# Nanobody design against a HicB family antitoxin

The target was a type II toxin-antitoxin system HicB family antitoxin from Poribacteria bacterium.

Target sequence, possibly one domain of the protein: MVAMGYKDYIAHIFYSEEDGCFVGDLVGIRDIVCFHADSLEEIRTVFEETVNDYVLMCEELGRPAQKPVLENQAVAAG

Starting nanobody, numbered sequentially along the chain: DVQLQASGGGSVQAGGSLRLSCVASQNIFFFSSMGWYRQVPGSQRERVALIRIRTKRYAGSVEGRFTISRDNAKNSIYLQMNNLKPEDSAVYYCRALRRSFYWGQGTQVTVSS

In silico complex, binder last:
Amino acid sequence: MVAMGYKDYIAHIFYSEEDGCFVGDLVGIRDIVCFHADSLEEIRTVFEETVNDYVLMCEELGRPAQKPVLENQAVAAG
Amino acid sequence: DVQLQASGGGSVQAGGSLRLSCVASQNIFFFSSMGWYRQVPGSQRERVALIRIRTKRYAGSVEGRFTISRDNAKNSIYLQMNNLKPEDSAVYYCRALRRSFYWGQGTQVTVSS
Repeated sequence: MVAMGYKDYIAHIFYSEEDGCFVGDLVGIRDIVCFHADSLEEIRTVFEETVNDYVLMCEELGRPAQKPVLENQAVAAG
Repeated sequence: DVQLQASGGGSVQAGGSLRLSCVASQNIFFFSSMGWYRQVPGSQRERVALIRIRTKRYAGSVEGRFTISRDNAKNSIYLQMNNLKPEDSAVYYCRALRRSFYWGQGTQVTVSS
């Protein structure tokens, strides 16, 4: 599994042997946003396009794009 | 889980047109990987067209003749098939990715000379 970042979003990417392609999803948000690519060469472009399209779609729907919840923000409040 | 229902197949003479529809059981606003595949008996399924939120890609054999589109209000994608040829005859399947890939049932397209 590989992680990539773009415009505050993080994707986790893995190779699916069953489907013969790379599959990624945006992590840390409630919306389910997934993408695939046939090669590692292509995957960053698809990831960046997916993030841009997600933000645009949220704008078109009239709601704010969700921002990811980072792991280090899970520290208990004192 | 996503359920996909494909329809619009049928028989047509070469040069004719058909429009396939695929309806998803949930909204597709954030689906970044939907597409159409086809299979001739004895062969593997081949990708015909892929649609992300904004971009489209086609197999070389159908480029210029087929158009994939989406209508998010109807939770649907479509495949407009023009100038059909006998070699386009196949069972057509729609597919979507939502953490896993989901397939619709096939719809038969038969193009006669």

All structures and effects on binding described here were predicted by computation, not measured in the laboratory.

## CDR2 and CDR3 on the target's helix and strands

The first candidate, I53R in the binder's CDR2, underperformed the starting design by a wide margin in silico. The isoleucine had rested against D53 on a target helix, whereas the arginine variant could not be placed on the target with confidence. An acidic neighbor might seem to invite arginine, but the result suggested that this position needed a compact, nonpolar side chain.

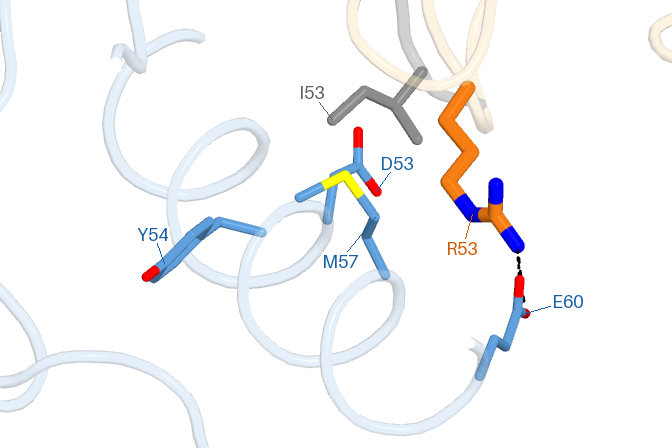
The binder change I53R beside target D53, Y54, M57 and E60, with the old side chain in gray, the new one in orange and target residues in blue. Dashes in these pictures mark polar contacts in a single prediction; the discussion ignores those that don't recur across predictions.

In CDR3, F101M was predicted to bind more weakly than the starting design. The phenylalanine had lain against target D19, C21 and H36, and methionine kept D19 and H36 but no longer reached C21. Binder R99 gained a salt bridge to target D25, while binder F29, F30 and L50 lost contact with target L61, M57 and H36, respectively. A flexible chain was probably a poor substitute for a flat ring on this surface.

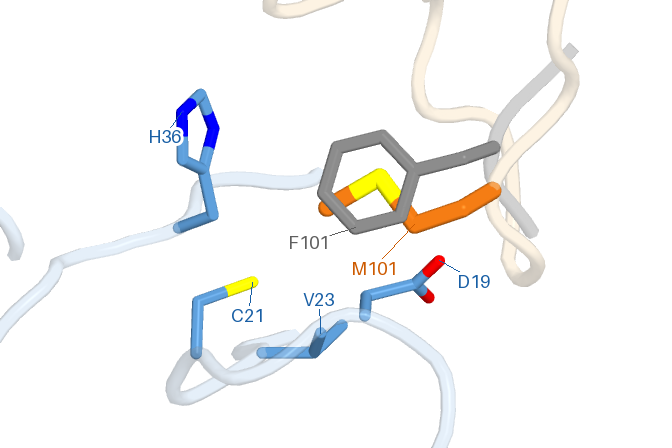
The binder change F101M with target D19, C21, V23 and H36.

F101L, at the same position, also brought a predicted loss. Leucine only grazed target D19 and gave up the ring's contacts with C21 and H36. Hydrophobicity alone was evidently insufficient, and the reach and shape of phenylalanine seemed to matter.

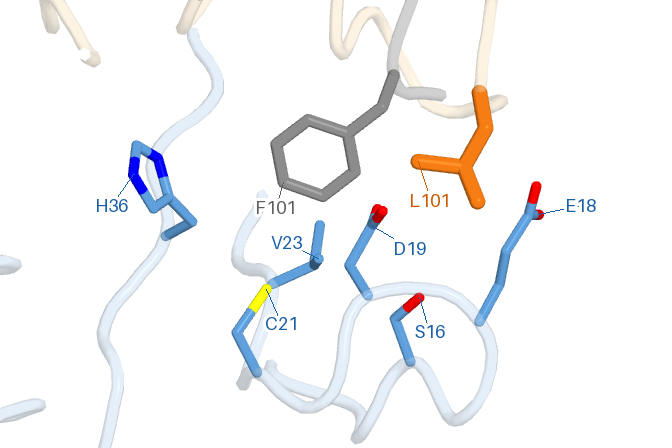
The binder change F101L with target S16, E18, D19, C21, V23 and H36.

## CDR1 and the base of CDR3

The CDR1 change S32N left predicted binding essentially unchanged. Serine had touched F35 on a target strand, whereas asparagine lay against T50 on the helix and formed a hydrogen bond with it. One contact appeared to have been traded for another of similar value, and serine was retained.

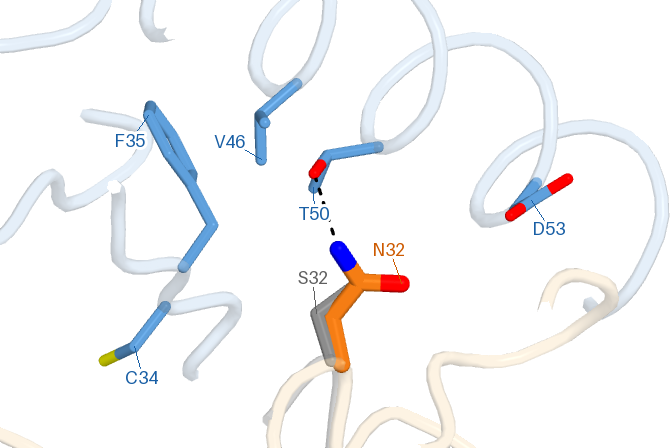
The binder change S32N with target C34, F35, V46, T50 and D53.

A large predicted loss followed from F30K, also in CDR1. The phenylalanine had occupied a broad, mostly hydrophobic patch formed by target V33, Y54, M57, C58 and L61 and bordered by D31 and R63. With lysine, no reliable binding arrangement emerged. The likely cause was the removal of an aromatic anchor, compounded by placing a charge among nonpolar side chains.

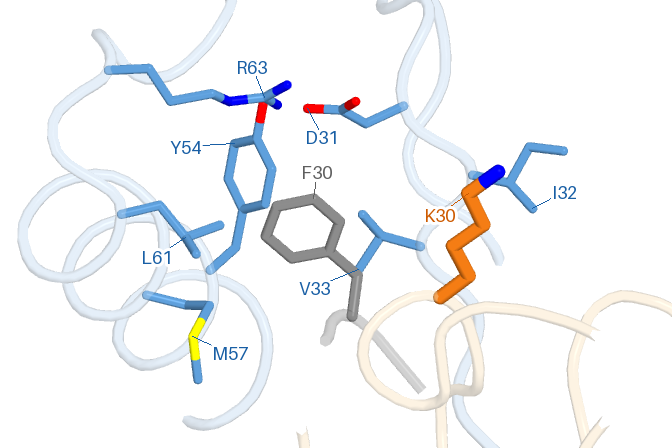
The binder change F30K, with the variant laid onto the earlier design's pose, among target D31, I32, V33, Y54, M57, L61 and R63.

R95L, at the base of CDR3, was expected to hurt binding. Arginine had made only glancing contact with target H36, and leucine made no consistent contact with the target. Elsewhere, binder S33 lost its hydrogen bond to H36, and binder F31 replaced F29 against target L61. These distant shifts suggested that the arginine helped to position the binding loops.

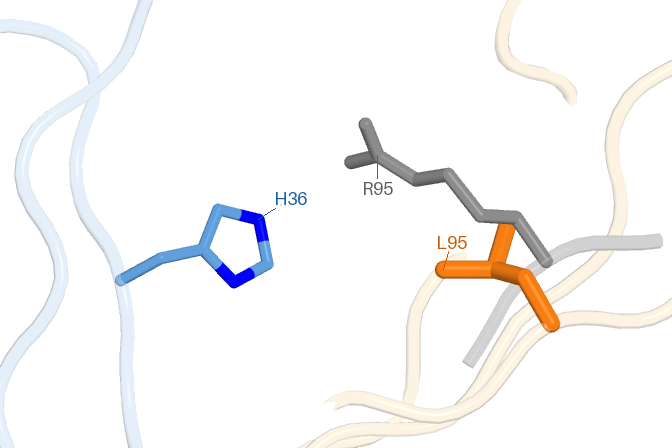
The binder change R95L near target H36.

With R95S the predicted loss was large, and the complex could no longer be modelled with confidence. The arginine's marginal contact with target H36 hardly accounted for this. A supporting role within the nanobody was plausible, with the small serine supplying even less of the necessary bulk than leucine.

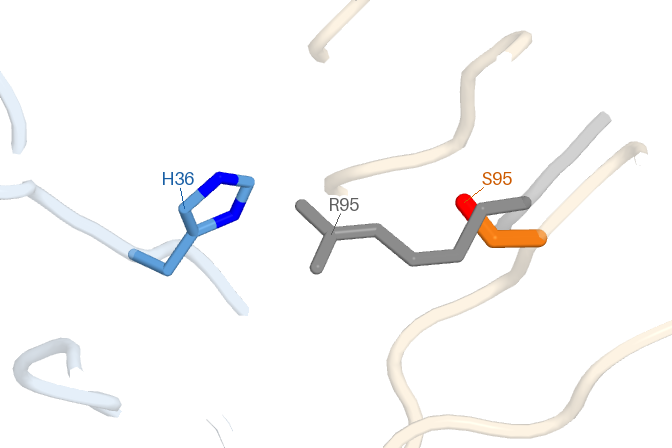
The binder change R95S near target H36.

## CDR3 along the target's loops and strands

R98Y, in CDR3, outperformed the starting design in silico. Both arginine and tyrosine lay against I32 in a target loop, so the gain did not come from a new partner. A broad aromatic face probably covered this nonpolar residue better than a flexible, charged side chain. The candidate became the best design so far, and Y98 was carried forward.

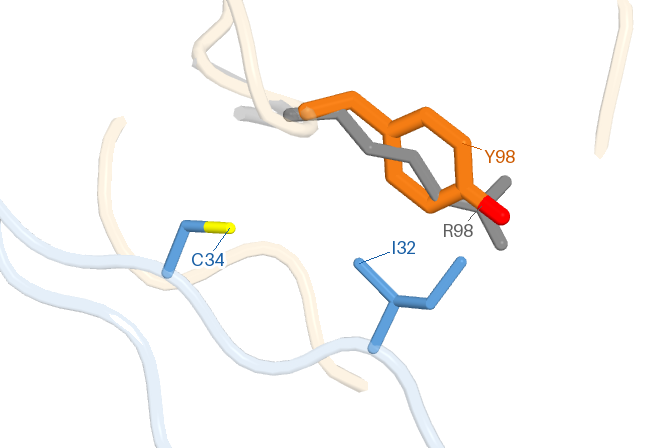
The binder change R98Y with target I32 and C34.

Changing that tyrosine again, in Y98D, gave a candidate predicted to bind far more weakly than the best design so far. Aspartate still touched target I32, but it offered little nonpolar surface and brought a negative charge to an already acidic target. Taken together, the variants at this position suggested that the chemistry of the contact mattered more than its mere presence.

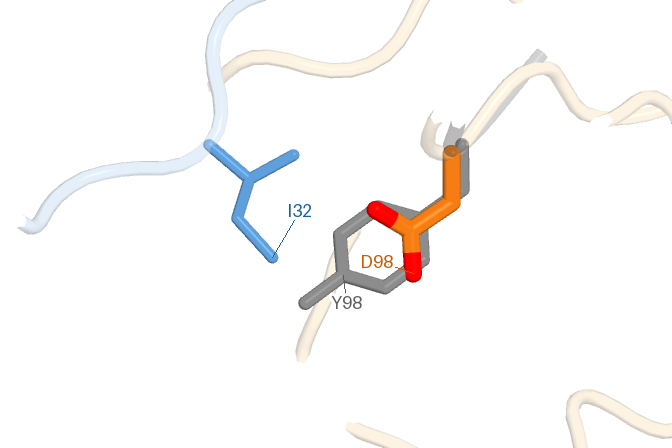
The binder change Y98D against target I32.

F101L, now made in the design carrying Y98, produced a large predicted loss. Here the phenylalanine spanned target D19, C21, V23 and H36, of which leucine retained only D19. A new contact between binder F31 and target R63 did not compensate. As before, leucine seemed unable to cover the strand surface that the ring had reached.

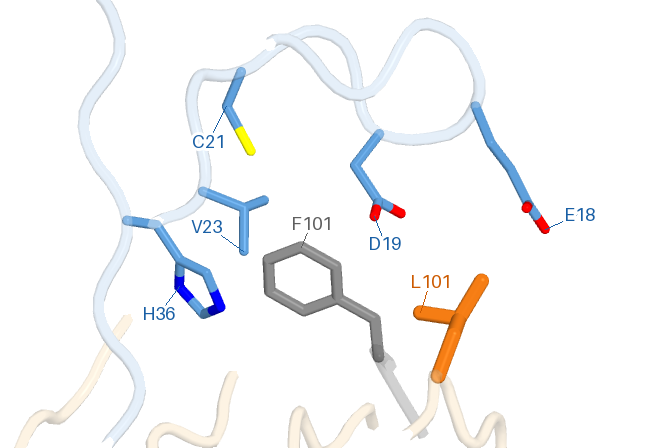
The binder change F101L, in the design carrying Y98, with target E18, D19, C21, V23 and H36.

## CDR1 and CDR2 across the helix and strands

The CDR1 candidate S32L underperformed the best design so far in silico. Serine had no persistent target contact in this background, while leucine reached target T50. The added contact did not itself explain the loss. Since asparagine had been tolerated beside the same threonine, the position may have suited a small or polar residue better than a bulky nonpolar one.

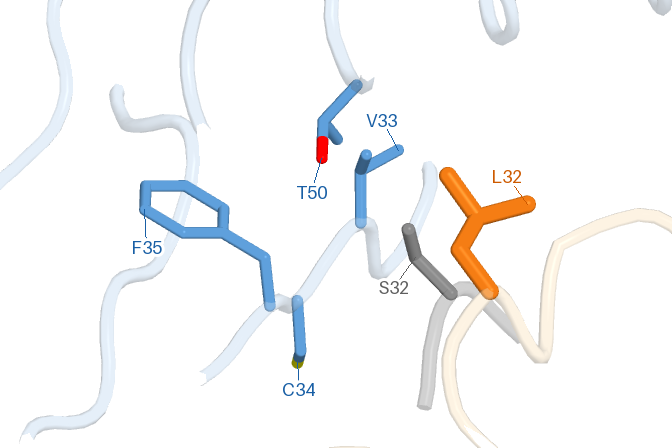
The binder change S32L with target V33, C34, F35 and T50.

R54I, in CDR2, was predicted to bind more tightly than the best design so far. Arginine had lain along target D53 and L56 and formed a salt bridge with E60. Isoleucine gave up that bridge, kept the other contacts, and added packing against M57 and a backbone hydrogen bond to D53. Binder T55 also gained a backbone hydrogen bond to target D53, and binder F31 came against target L61. The branched side chain probably suited the helix's nonpolar surface and let CDR2 settle closer, outweighing the lost ion pair. I54 was carried forward with Y98.

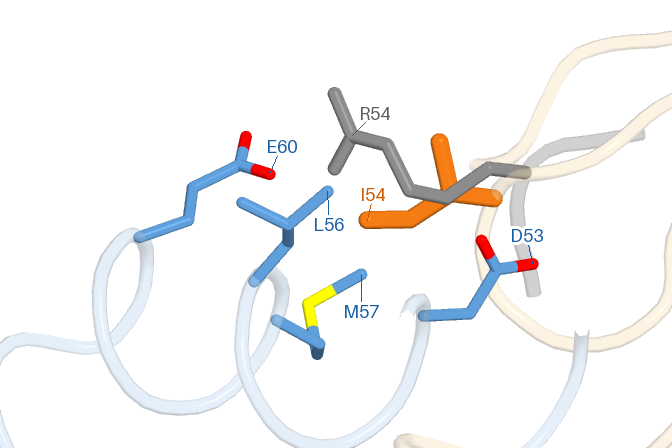
The binder change R54I with target D53, L56, M57 and E60.

S33N, in CDR1, made no appreciable difference to predicted binding. The serine's hydrogen bond to target H36 was replaced by one from asparagine to the backbone of target C34. Either polar side chain could apparently find a partner on this strand, and the change was not kept.

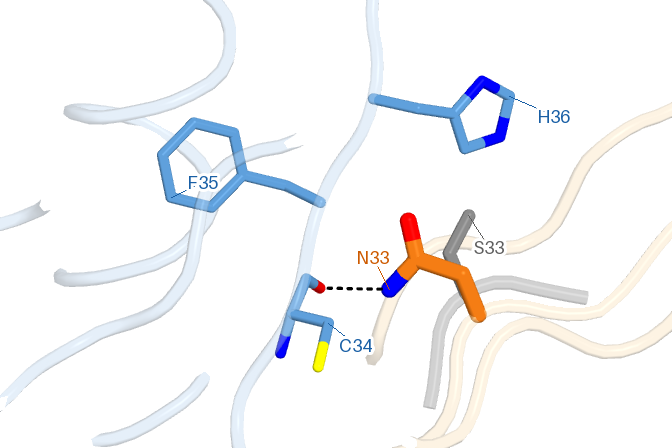
The binder change S33N with target C34, F35 and H36.

The conservative CDR2 change R52K resulted in a predicted loss. Like arginine, lysine touched target V46 and formed a salt bridge with E49, although binder S33 lost its hydrogen bond to target H36. The contacts gave no firm explanation, but preserving the charge pair was not enough to preserve predicted affinity.

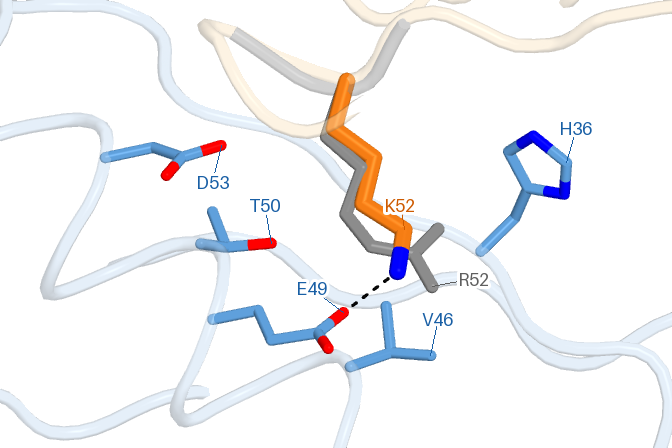
The binder change R52K with target H36, V46, E49, T50 and D53.

Reversing the charge with R52E was expected to help binding, and this candidate became the best design so far. Glutamate lost the contact with target V46 and the salt bridge to E49, lying instead against E49 and close to the similarly charged D53. Meanwhile, binder T55 gained contact with target E49, binder F30 met target M57, and framework R47 switched its salt bridge from target D38 to E42. The hydrogen bond from binder S33 to target H36 disappeared here too, so its loss alone was unlikely to explain the lysine result. Local electrostatics argued against glutamate, and the gain may instead have come from the wider rearrangement. E52 was carried forward with I54 and Y98.

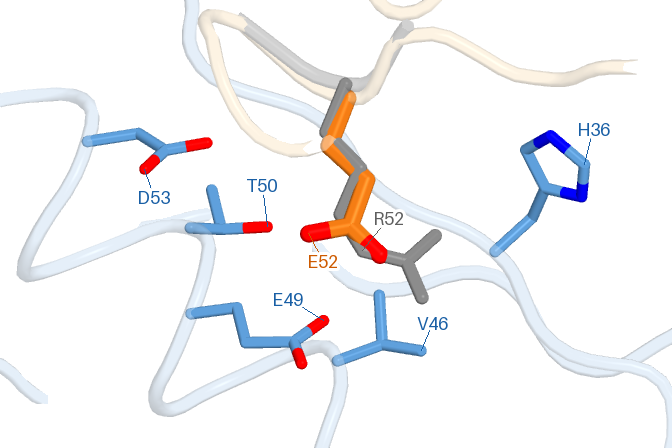
The binder change R52E with target H36, V46, E49, T50 and D53.

## Aromatic and polar contacts of the three loops

F31Y, in CDR1, was predicted to weaken binding relative to the best design so far. By this stage binder F31 occupied the patch originally held by F30, contacting target D31, V33, Y54, M57, C58, L61 and R63. Tyrosine preserved most of this packing but met R63 through a hydrogen bond instead, and binder F30 lost contact with target M57. The hydroxyl may have been costly to accommodate in this largely nonpolar site, even with a partner available.

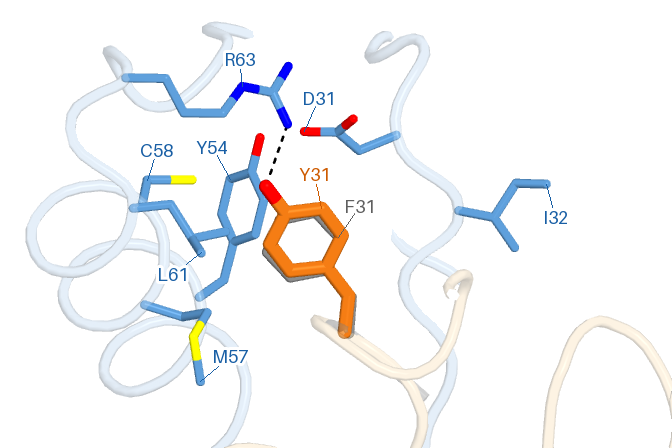
The binder change F31Y among target D31, I32, Y54, M57, C58, L61 and R63.

The CDR2 change T55W was expected to hurt binding severely. Threonine had rested on target E49 and hydrogen-bonded to D53 through both its backbone and its side chain. Tryptophan kept the E49 contact and the backbone bond and reached target V46, but lost the side-chain bond. Binder S33 regained its bond to target H36, while binder R47 lost its bridge to target E42 and binder E52 moved away from target E49. The large ring probably disturbed the close fit that a small hydroxyl-bearing residue had allowed.

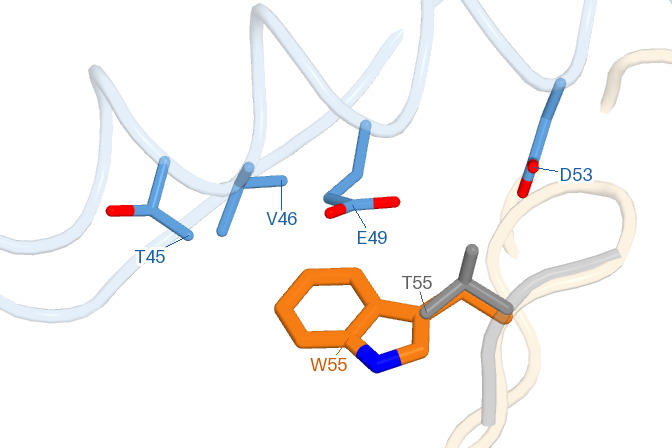
The binder change T55W with target T45, V46, E49 and D53.

At the base of CDR3, R95I underperformed in silico. The arginine's faint contact with target H36 disappeared, and isoleucine found no steady partner on the target. As with leucine and serine, so small a difference in contacts explained little, again suggesting an indirect role for arginine.

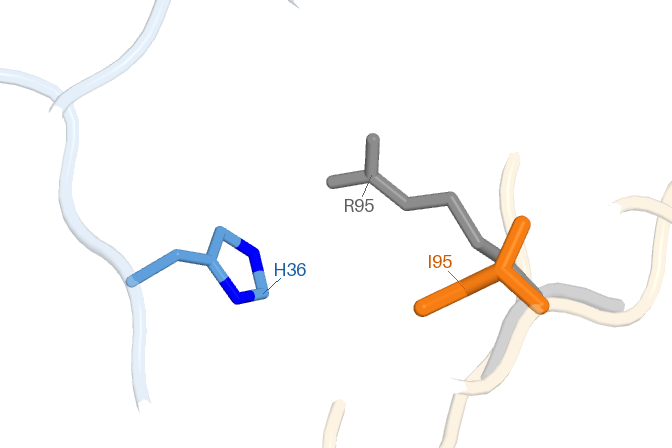
The binder change R95I near target H36.

F101H, also in CDR3, gave a predicted loss. Histidine stayed against target D19 and H36 and added a hydrogen bond to D19, but it abandoned C21 and V23. The smaller, polar ring apparently could not replace the nonpolar coverage that phenylalanine provided.

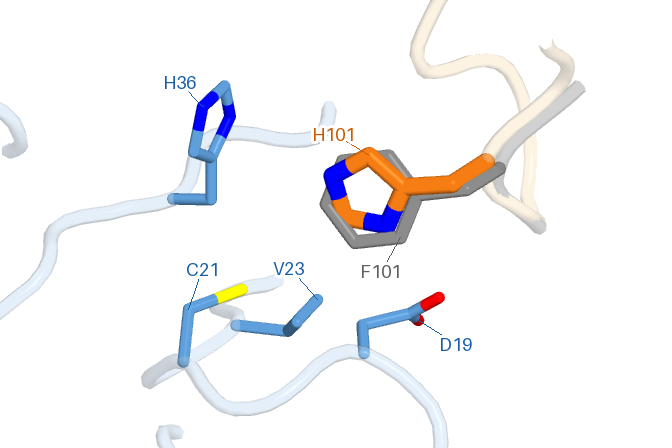
The binder change F101H with target D19, C21, V23 and H36.

## The resulting interface

The best design overall carried R52E+R54I+R98Y. It was predicted to bind far more tightly than the starting nanobody, and its interface was modelled with confidence.

Final sequence: DVQLQASGGGSVQAGGSLRLSCVASQNIFFFSSMGWYRQVPGSQRERVALIEIITKRYAGSVEGRFTISRDNAKNSIYLQMNNLKPEDSAVYYCRALYRSFYWGQGTQVTVSS

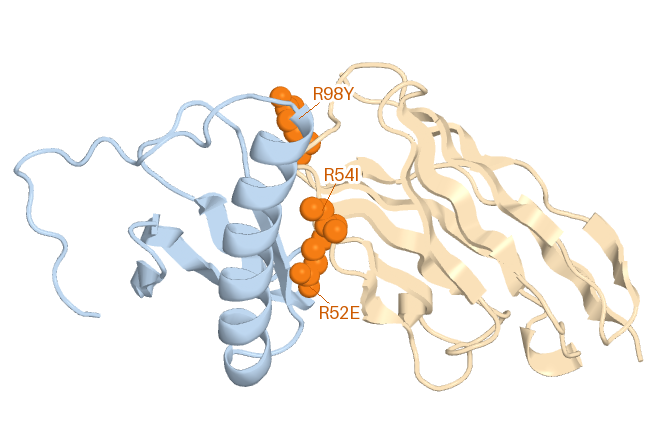
The whole final complex, with the target in pale blue, the binder in pale orange and the side chains that differ from the start as orange spheres.

The predictions favored aromatic side chains on the target's nonpolar surfaces. A CDR1 phenylalanine, initially F30 and finally F31, filled the patch around target V33, Y54, M57, C58 and L61, where neither lysine at binder position 30 nor tyrosine at 31 served as well. In CDR3, F101 covered target D19, C21, V23 and H36 better than methionine, leucine or histidine, and Y98 suited target I32 better than either charged alternative. Binder L97 and L50 added packing around target H36, although neither was varied.

Along the target helix, the predictions favored isoleucine at binder positions 53 and 54, against target D53, Y54, L56 and M57, with the small, hydrogen-bonding T55 beside them. Binder R47 and R57 supplied salt bridges to target E42, and R57 also to E49, but these positions were untested. Positive charge was not a general remedy for this acidic surface: arginine was disfavored at binder positions 53 and 54, and glutamate was preferred at 52, a result best treated as specific to this modelled arrangement.

Binder positions 32 and 33 tolerated serine or asparagine, and R95 was best retained despite its minimal contact with the target. The changes to avoid, according to the predictions, were bulky nonpolar residues at binder positions 32 and 55, charge at the aromatic contacts, and the exchange of broad nonpolar packing for an extra hydrogen bond.